A binder for this site on the Campylobacter malonyl-[acp] methyltransferase had to satisfy two kinds of chemistry at once. Greasy side chains needed covering, while nearby loops presented charges and backbone groups that would need new partners if water were displaced. Every structure and outcome below was computed, and nothing was measured in a laboratory.

The target sequence: MKFKSAKFYDLYAKPQIYAANALIQSLKDYRQNFKDIYEIGAGSGVLTRLIIDNLSYENLILNDLYESEFMSKFRTQIGDISNLQIQNRQDLIISSSVFQWINALENLANRLKFSLKSGGILAFSIFIDGTLRELSSFTNQGLEYKNLAQLKAIFGKKFEILTIKEQEIKLKFSNLKELLTHLKHTGVNNIKGEFKLTKSSYKALNSHFNDDFSLSYKFAILILKN

The starting binder, a helical miniprotein of 84 residues: MSFEEFLDRLFLIAEDIIDEAEESLDPEMAAQFTLAVILIMIQFQMQFYRNYGEYRDPEERERFMEEMLREFERELRESLRRFQ

Modelled complex:
Amino acid sequence: MKFKSAKFYDLYAKPQIYAANALIQSLKDYRQNFKDIYEIGAGSGVLTRLIIDNLSYENLILNDLYESEFMSKFRTQIGDISNLQIQNRQDLIISSSVFQWINALENLANRLKFSLKSGGILAFSIFIDGTLRELSSFTNQGLEYKNLAQLKAIFGKKFEILTIKEQEIKLKFSNLKELLTHLKHTGVNNIKGEFKLTKSSYKALNSHFNDDFSLSYKFAILILKN
Amino acid sequence: MSFEEFLDRLFLIAEDIIDEAEESLDPEMAAQFTLAVILIMIQFQMQFYRNYGEYRDPEERERFMEEMLREFERELRESLRRFQ
């Protein structure tokens, strides 16, 4: 999840910012007051700041694979959430833009069910199929995202679904260079260097986009009751 | 090896193979291949992240990282051959 300083991550995390805001607003339609909150994949604190600003709570624990400088100011449980035991049952388990990185999502869903209090809420956003379709359609190379039907099948068996919906944002870039620069920062890293393309190859790539330098990001929001 | 070092090594592999593509393919095909490489890199980062926590022993994690780098190179070279 977090592999660079929080500062670099925030500079290139615009789709995640939209997803976190949409998640918090959807959650507030059901509940704003919780005693115990656990955040999975806190990273640089995009969702954490929204929790602080929008929800009432007594206890907040932040999880991530690695402890960021931002997280050092909070109670934390550092490690891979797939292998950690959440010690106390929670009123809210919340995560934004993290679950697409989890391999055995059904196993995680099972474990989170037992980490929630009766009537507790699991709320998350997740990037889904349709993300970066402008590239996939060109190259026949797909990305392994889940779709909404798969998420419903995984979580609907274990939780009451209060909300399941999807949103799409399309980022527009002024030129190909800006688009390629964004792609090098895929939200998990800041890859150094520049790919060497001949002028002819660059021109051909530029023509593919036909002056529409756009990238699509699609995410789901699930609000679930235990 | 750190995750940052792993990502840097993925990039170096990709750069070398894109250079080969620029020398052997016409510009349109080299451009398509470059986009394919970018998507394969994203997919490998996703697969790395998804499986990293499965290897709690440091030696197992190191072997996993090295195998991921070898698989990445194999995937890119197979992709390049399809553009030929």

At the outset, the binder's second helix made most of the contacts, running from the target's A204 and F138 past L143 to W101. Its first helix lay along the target's stretch from N189 to S201. Each round made one or more swaps in the parent sequence, meaning the best design up to that point.

## Round 1: positions 22 and 32

Swapping E to D at position 22 together with Q to R at position 32 had no clear effect on predicted binding. In the binder's first helix, E22 had rested against the target's L197 and T198 and hydrogen bonded to T198 and S201. The shorter D22 still touched T198 and kept the bond to S201. In the second helix, R32 lay against the target's F138 as glutamine had. Elsewhere, the backbone of binder G53 lost its hydrogen bond to target D80. The parent sequence was kept.

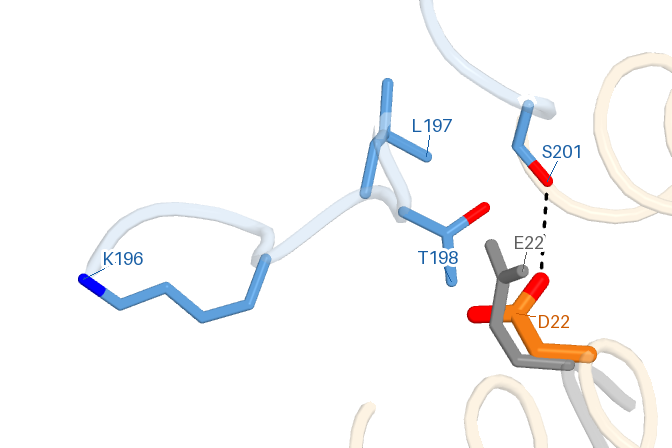
E to D at position 22 beside target K196, L197, T198 and S201, with the old side chain in gray, the new one in orange and target residues in blue. In every panel, a dashed line is a polar contact in that particular model; a bond that most other predictions lack is treated as absent in the text.

## Round 2: position 50

For R to E at position 50, the predicted binding verdict was unfavorable. Late in the second helix, R50 had hydrogen bonded to the backbone of target Q100 and E144, formed a salt bridge with E144, and leaned on W101, I102 and N103. The variant could not be placed reliably on the target. Glutamate cannot donate hydrogen bonds to backbone carbonyls and would bring negative charge toward E144, which plausibly explained the loss. The swap was dropped.

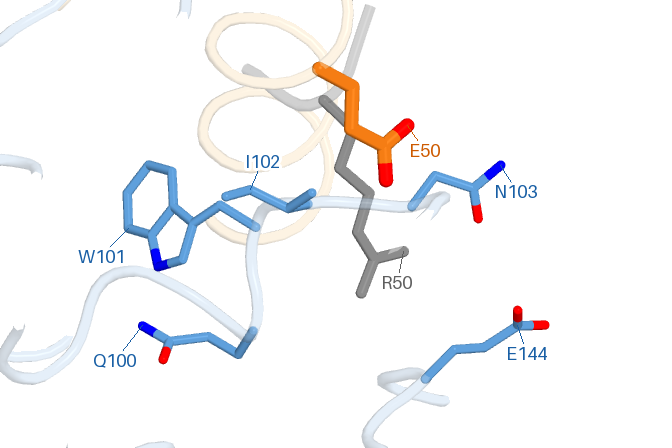
R to E at position 50, with target Q100, W101, I102, N103 and E144.

## Round 3: position 11

Benchmarked against the parent sequence, the variant with F to P at position 11 ranked about equally for predicted binding. From the first helix, F11 had covered the target loop from I191 to F195, whereas proline reached only K192. Proline also tends to disrupt helices, so a penalty would have been reasonable. New contacts may have compensated: binder F3 met target L65, binder D8 formed a salt bridge with target K192, and binder E15 met target G193. The parent stayed unchanged.

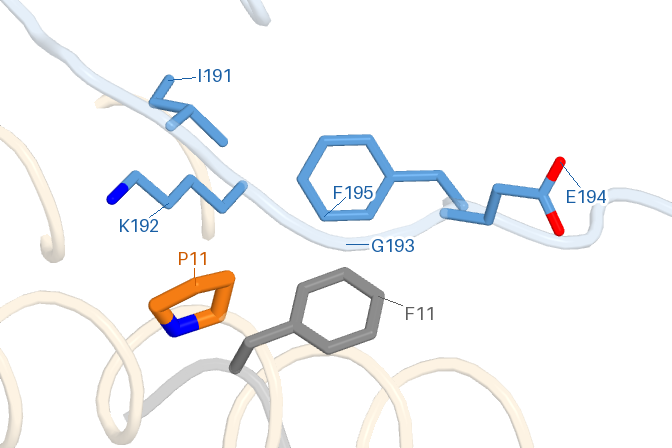
F to P at position 11, with the target loop from I191 to F195.

## Round 4: position 4

With Y in place of E at position 4, the predicted affinity of the binder for the target fell. E4, near the beginning of the first helix, had no persistent target contact in this parent, yet the tyrosine variant had no trustworthy binding pose. The contacts did not explain the result, and the swap was discarded.

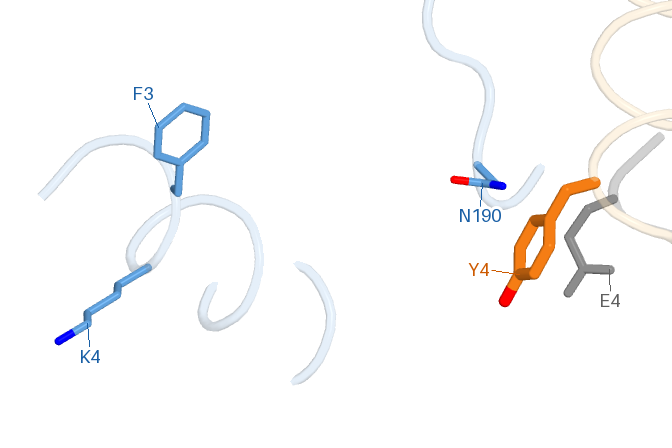
E to Y at position 4, with the target's F3, K4 and N190.

## Round 5: positions 31 and 50

Swapping A to S at position 31 along with R to L at position 50 weakened predicted binding, and no dependable pose emerged. Binder A31 had sat against the target's A204 and L205, a nonpolar spot where a serine hydroxyl might lack a partner. Leucine at position 50 could supply neither arginine's charge nor its hydrogen bonds. Losing R50 again fitted round 2, but the two swaps could not be judged separately. Neither was kept.

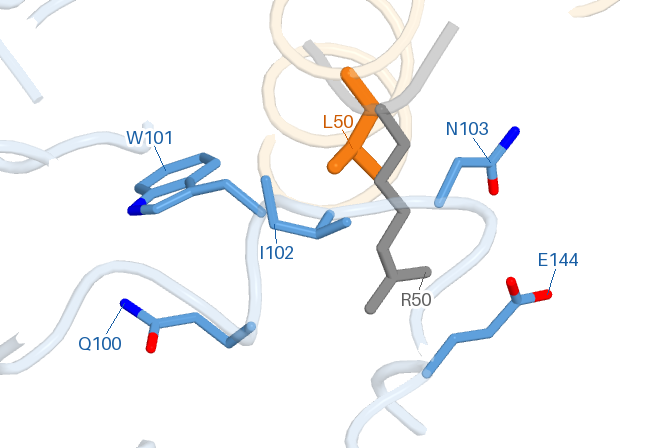
R to L at position 50, with target Q100, W101, I102, N103 and E144.

## Round 6: position 47

For Q to R at position 47, the predicted binding verdict was favorable. Q47, one helical turn before R50, had only grazed the target's E144. Arginine formed a salt bridge with it, and the added reach and positive charge probably accounted for the gain. The backbone hydrogen bond from binder G53 to target D80 disappeared without preventing the improvement. This variant became the parent sequence.

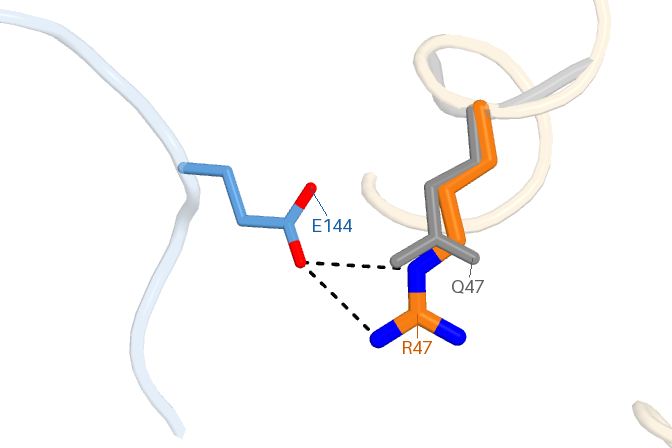
Q to R at position 47, with target E144.

## Round 7: position 83

Set against the new parent sequence, the variant with F to Y at position 83 ranked about equally for predicted binding. F83, in the third helix, had no regular contact with the target, and tyrosine merely brushed target T139. Binder F11 and I42 gained contact with target K192 and N189, respectively, while binder L35 lost target L135. An extra hydroxyl at the margin apparently mattered little, and it was not retained.

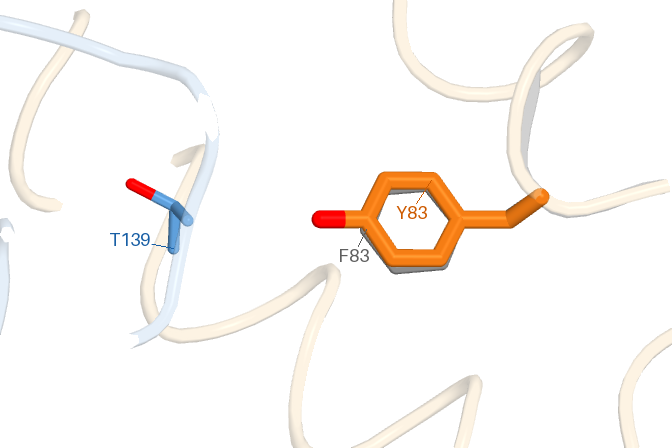
F to Y at position 83, with target T139.

## Round 8: position 43

With Q to N introduced at position 43, predicted affinity rose. In the middle of the second helix, Q43 had simply rested against the target's E144. Asparagine touched both L143 and E144 and hydrogen bonded to the backbone of target G142 and E144. The two side chains carry the same amide, but asparagine is one methylene shorter, which seemed to put that group at a suitable distance from the loop. N43 joined R47 in the parent sequence.

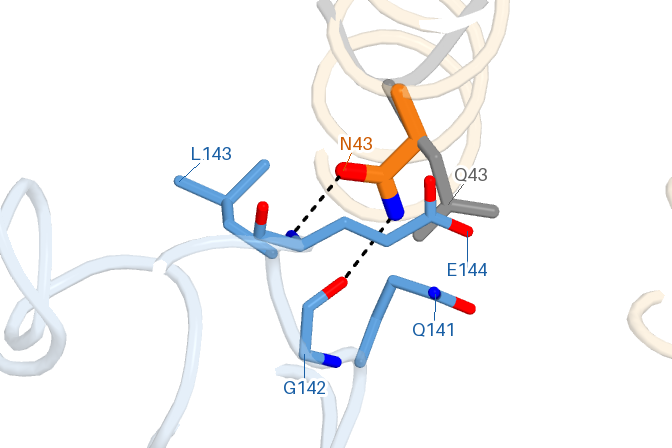
Q to N at position 43, with target Q141, G142, L143 and E144.

## Round 9: position 18

Swapping I to P at position 18 had no appreciable effect on predicted binding. I18, in the first helix, had lain against the target's F195, and proline made no lasting contact. Binder E22 also lost its contact with target L197, while binder R82 gained a hydrogen bond to target Q141. Either that bond offset the losses or I18 had contributed little. The parent kept its isoleucine.

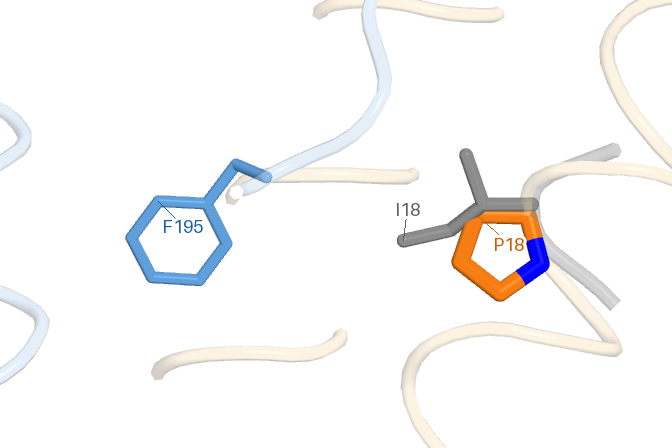
I to P at position 18, with target F195.

## Round 10: position 4

For E to W at position 4, the predicted binding verdict was neutral. In this parent, E4 formed a salt bridge with the target's K192. Tryptophan gave that up and found no steady partner, although binder M41 gained contact with target I191. The salt bridge therefore looked dispensable. Since a large aromatic ring was tolerated here, neither bulk nor loss of charge readily explained round 4, though the parents differed. E4 remained.

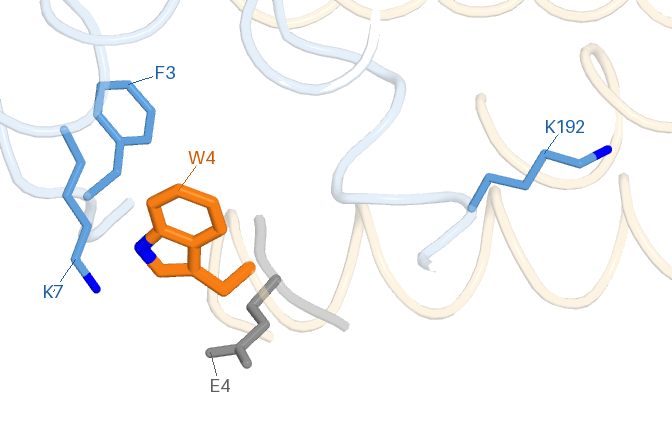
E to W at position 4, with the target's F3, K7 and K192.

## Round 11: positions 3 and 22

Compared with the parent sequence, the variant combining F to R at position 3 and E to D at position 22 ranked about equally for predicted binding. Binder F3 had touched the target's V188, whereas arginine lay against target Y66 and hydrogen bonded to it. Binder D22 kept contact with target T198 but lost L197 and the hydrogen bonds to T198 and S201. A gain and a loss could have cancelled, or both could have been minor. Neither swap went forward.

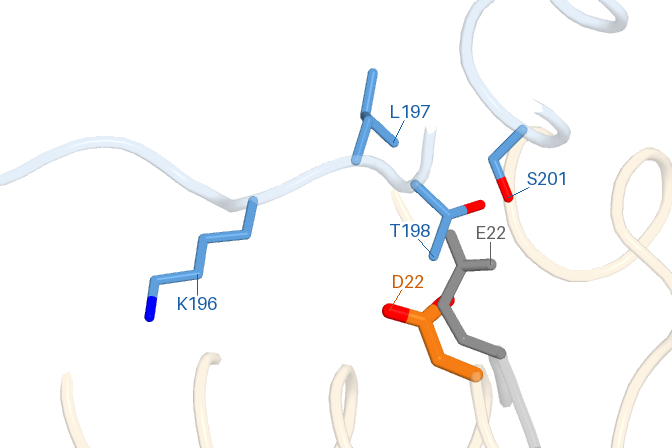
E to D at position 22, with target K196, L197, T198 and S201.

## Round 12: position 28

With E to Q introduced at position 28, predicted affinity held steady. Both side chains, near the start of the second helix, only skimmed the target's A204, so the charge appeared to have little to do there. Binder A31 gained contact with target S201, and binder Q32 hydrogen bonded to the backbone of target F138, without a discernible benefit. The parent was unchanged.

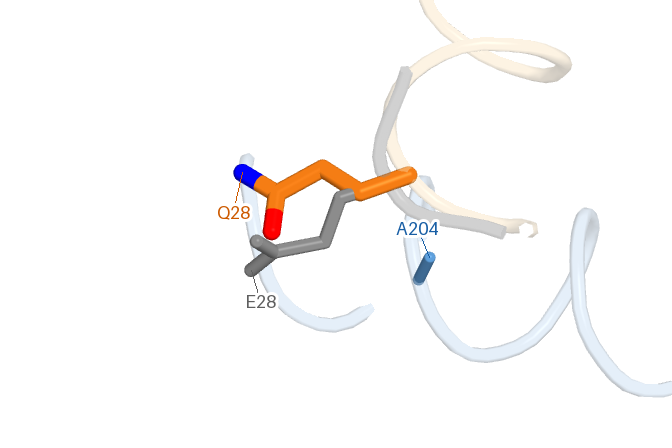
E to Q at position 28, with target A204.

## Round 13: position 11

Swapping F to W at position 11 left predicted binding essentially unchanged. Tryptophan still covered the target's G193, E194 and F195 but no longer met K192, and binder I18 and M41 both lost contact with target F195. The larger ring may have displaced its neighbours instead of adding useful surface. Together with round 3, this suggested a permissive position. F11 was retained.

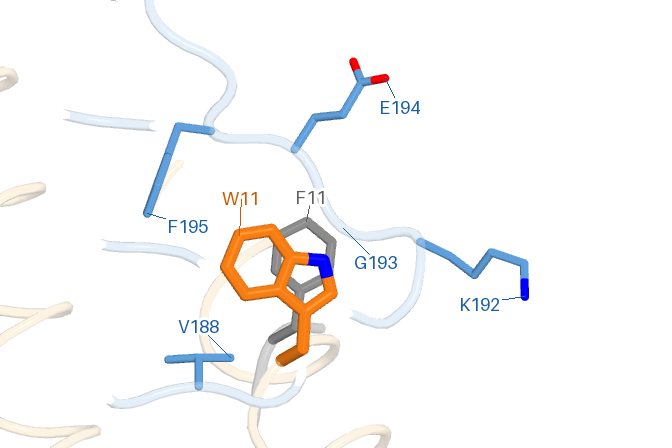
F to W at position 11, with target V188, K192, G193, E194 and F195.

## Round 14: position 22

For E to L at position 22, the predicted binding verdict was neutral. Leucine could not make glutamate's hydrogen bonds to target T198 and S201, and it only lightly touched those residues, K196 and L197. Target S201 instead gained a hydrogen bond from the backbone of binder P27 and a contact with binder A31. As the aspartate variants had hinted, E22's bonds seemed replaceable. The swap was not adopted.

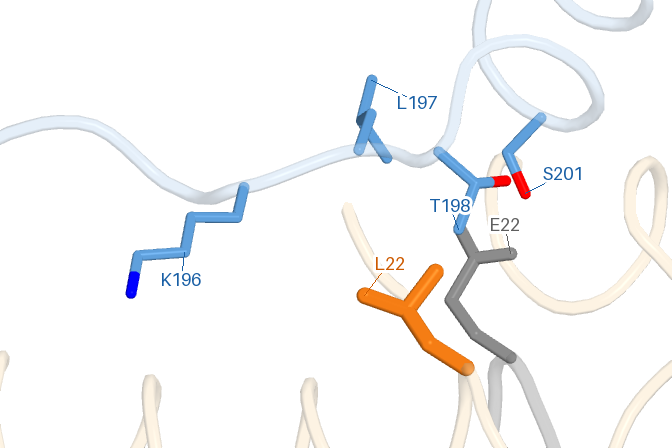
E to L at position 22, with target K196, L197, T198 and S201.

## Round 15: position 15

Benchmarked against the parent sequence, the variant with E to L at position 15 ranked lower for predicted binding. Glutamate and leucine alike made only glancing contact from the first helix to the target's E194 and F195, so the contacts offered no explanation. One possibility was that leucine placed a greasy group where it stayed exposed to water. The parent kept E15.

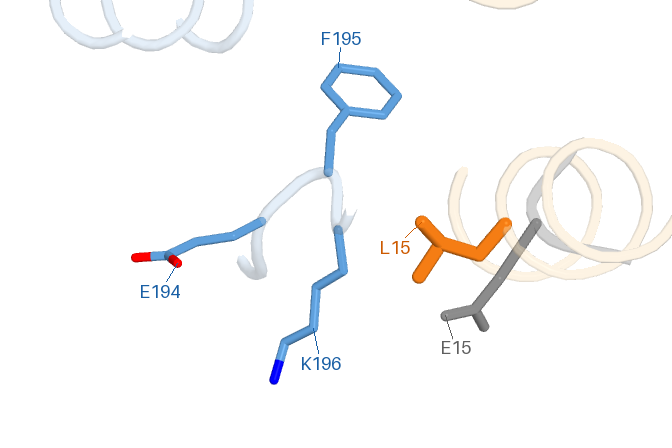
E to L at position 15, with target E194, F195 and K196.

## Round 16: positions 7 and 32

With L to F at position 7 and Q to K at position 32 introduced together, predicted affinity rose. Binder L7 had only brushed the target's N189, N190 and K192, while phenylalanine settled against the nonpolar V188. Binder K32 kept glutamine's contact with target F138 and added T139, perhaps helped by its long hydrocarbon stem. Binder A31 and the backbone of P27 also engaged target S201, as they had without net benefit in round 14. Closer packing was a plausible cause, but neither swap could be credited alone. Both entered the parent sequence.

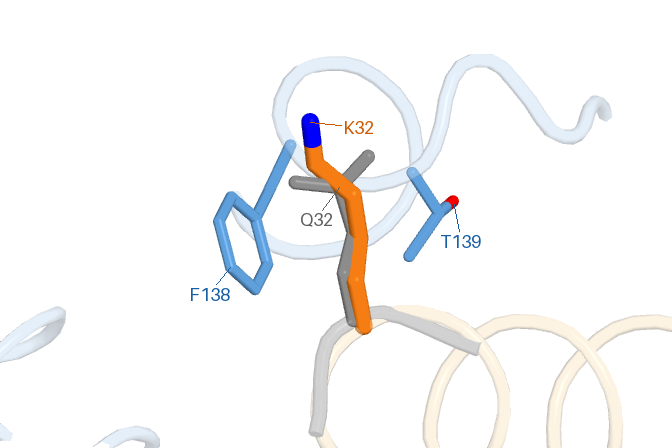
Q to K at position 32, with target F138 and T139.

## Round 17: position 35

Swapping L to A at position 35 weakened predicted binding. From the second helix, L35 had reached among the target's L135, F138 and L205, and alanine touched only F138. Binder A31 picked up target F138 and A204, but both it and P27 lost their links to target S201. A methyl group was probably too small to fill this hydrophobic patch. The swap was rejected.

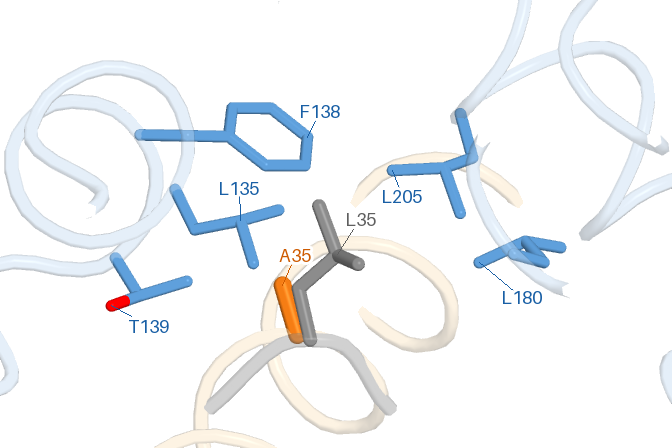
L to A at position 35, with target L135, F138, T139, L180 and L205.

## Round 18: position 3

For F to Y at position 3, the predicted binding verdict was neutral. In this parent, binder F3 only grazed the target's Y66, and tyrosine held no consistent contact. As in round 11, the tip of the first helix appeared tolerant of change. The parent sequence stood.

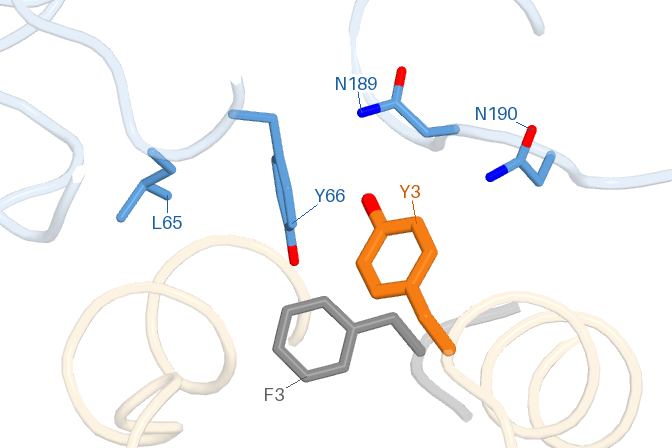
F to Y at position 3, with target L65, Y66, N189 and N190.

## The resulting design

The best design was the parent established in round 16, carrying F7, K32, N43 and R47. It ranked far above the start for predicted binding, and its interface was modelled with confidence.

Its sequence: MSFEEFFDRLFLIAEDIIDEAEESLDPEMAAKFTLAVILIMINFQMRFYRNYGEYRDPEERERFMEEMLREFERELRESLRRFQ

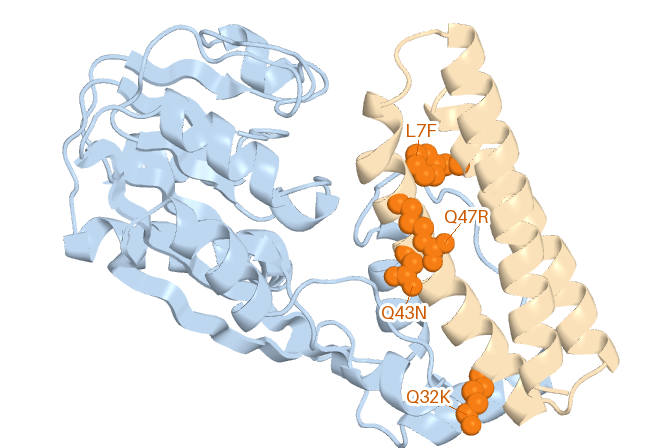
The whole final complex, with the target in pale blue, the binder in pale orange and side chains that differ from the start as orange spheres.

## What the predictions favored

The binder's second helix carried most of the interface. At its hydrophobic end, the predictions favored a substantial nonpolar side chain at position 35, against target L135, F138 and L205. Binder I38, L39, M41 and I42 continued that surface over target L183, L143, I191 and F195, though they were never varied. F7 against target V188 and K32 against target F138 and T139 were favored as a pair.

Farther along, the predictions favored hydrogen bonding and positive charge around target E144. That meant a short amide at position 43 for the loop backbone, arginine at 47 for the carboxylate, and arginine at 50 to bond with the backbone of target Q100 and E144 while lying against W101.

The changes to avoid were replacing R50, shrinking L35 to alanine and, for less clear reasons, placing leucine at 15 or tyrosine at 4. Positions 3, 11, 18, 22, 28 and 83 tolerated the swaps tried, but those swaps offered no predicted gain.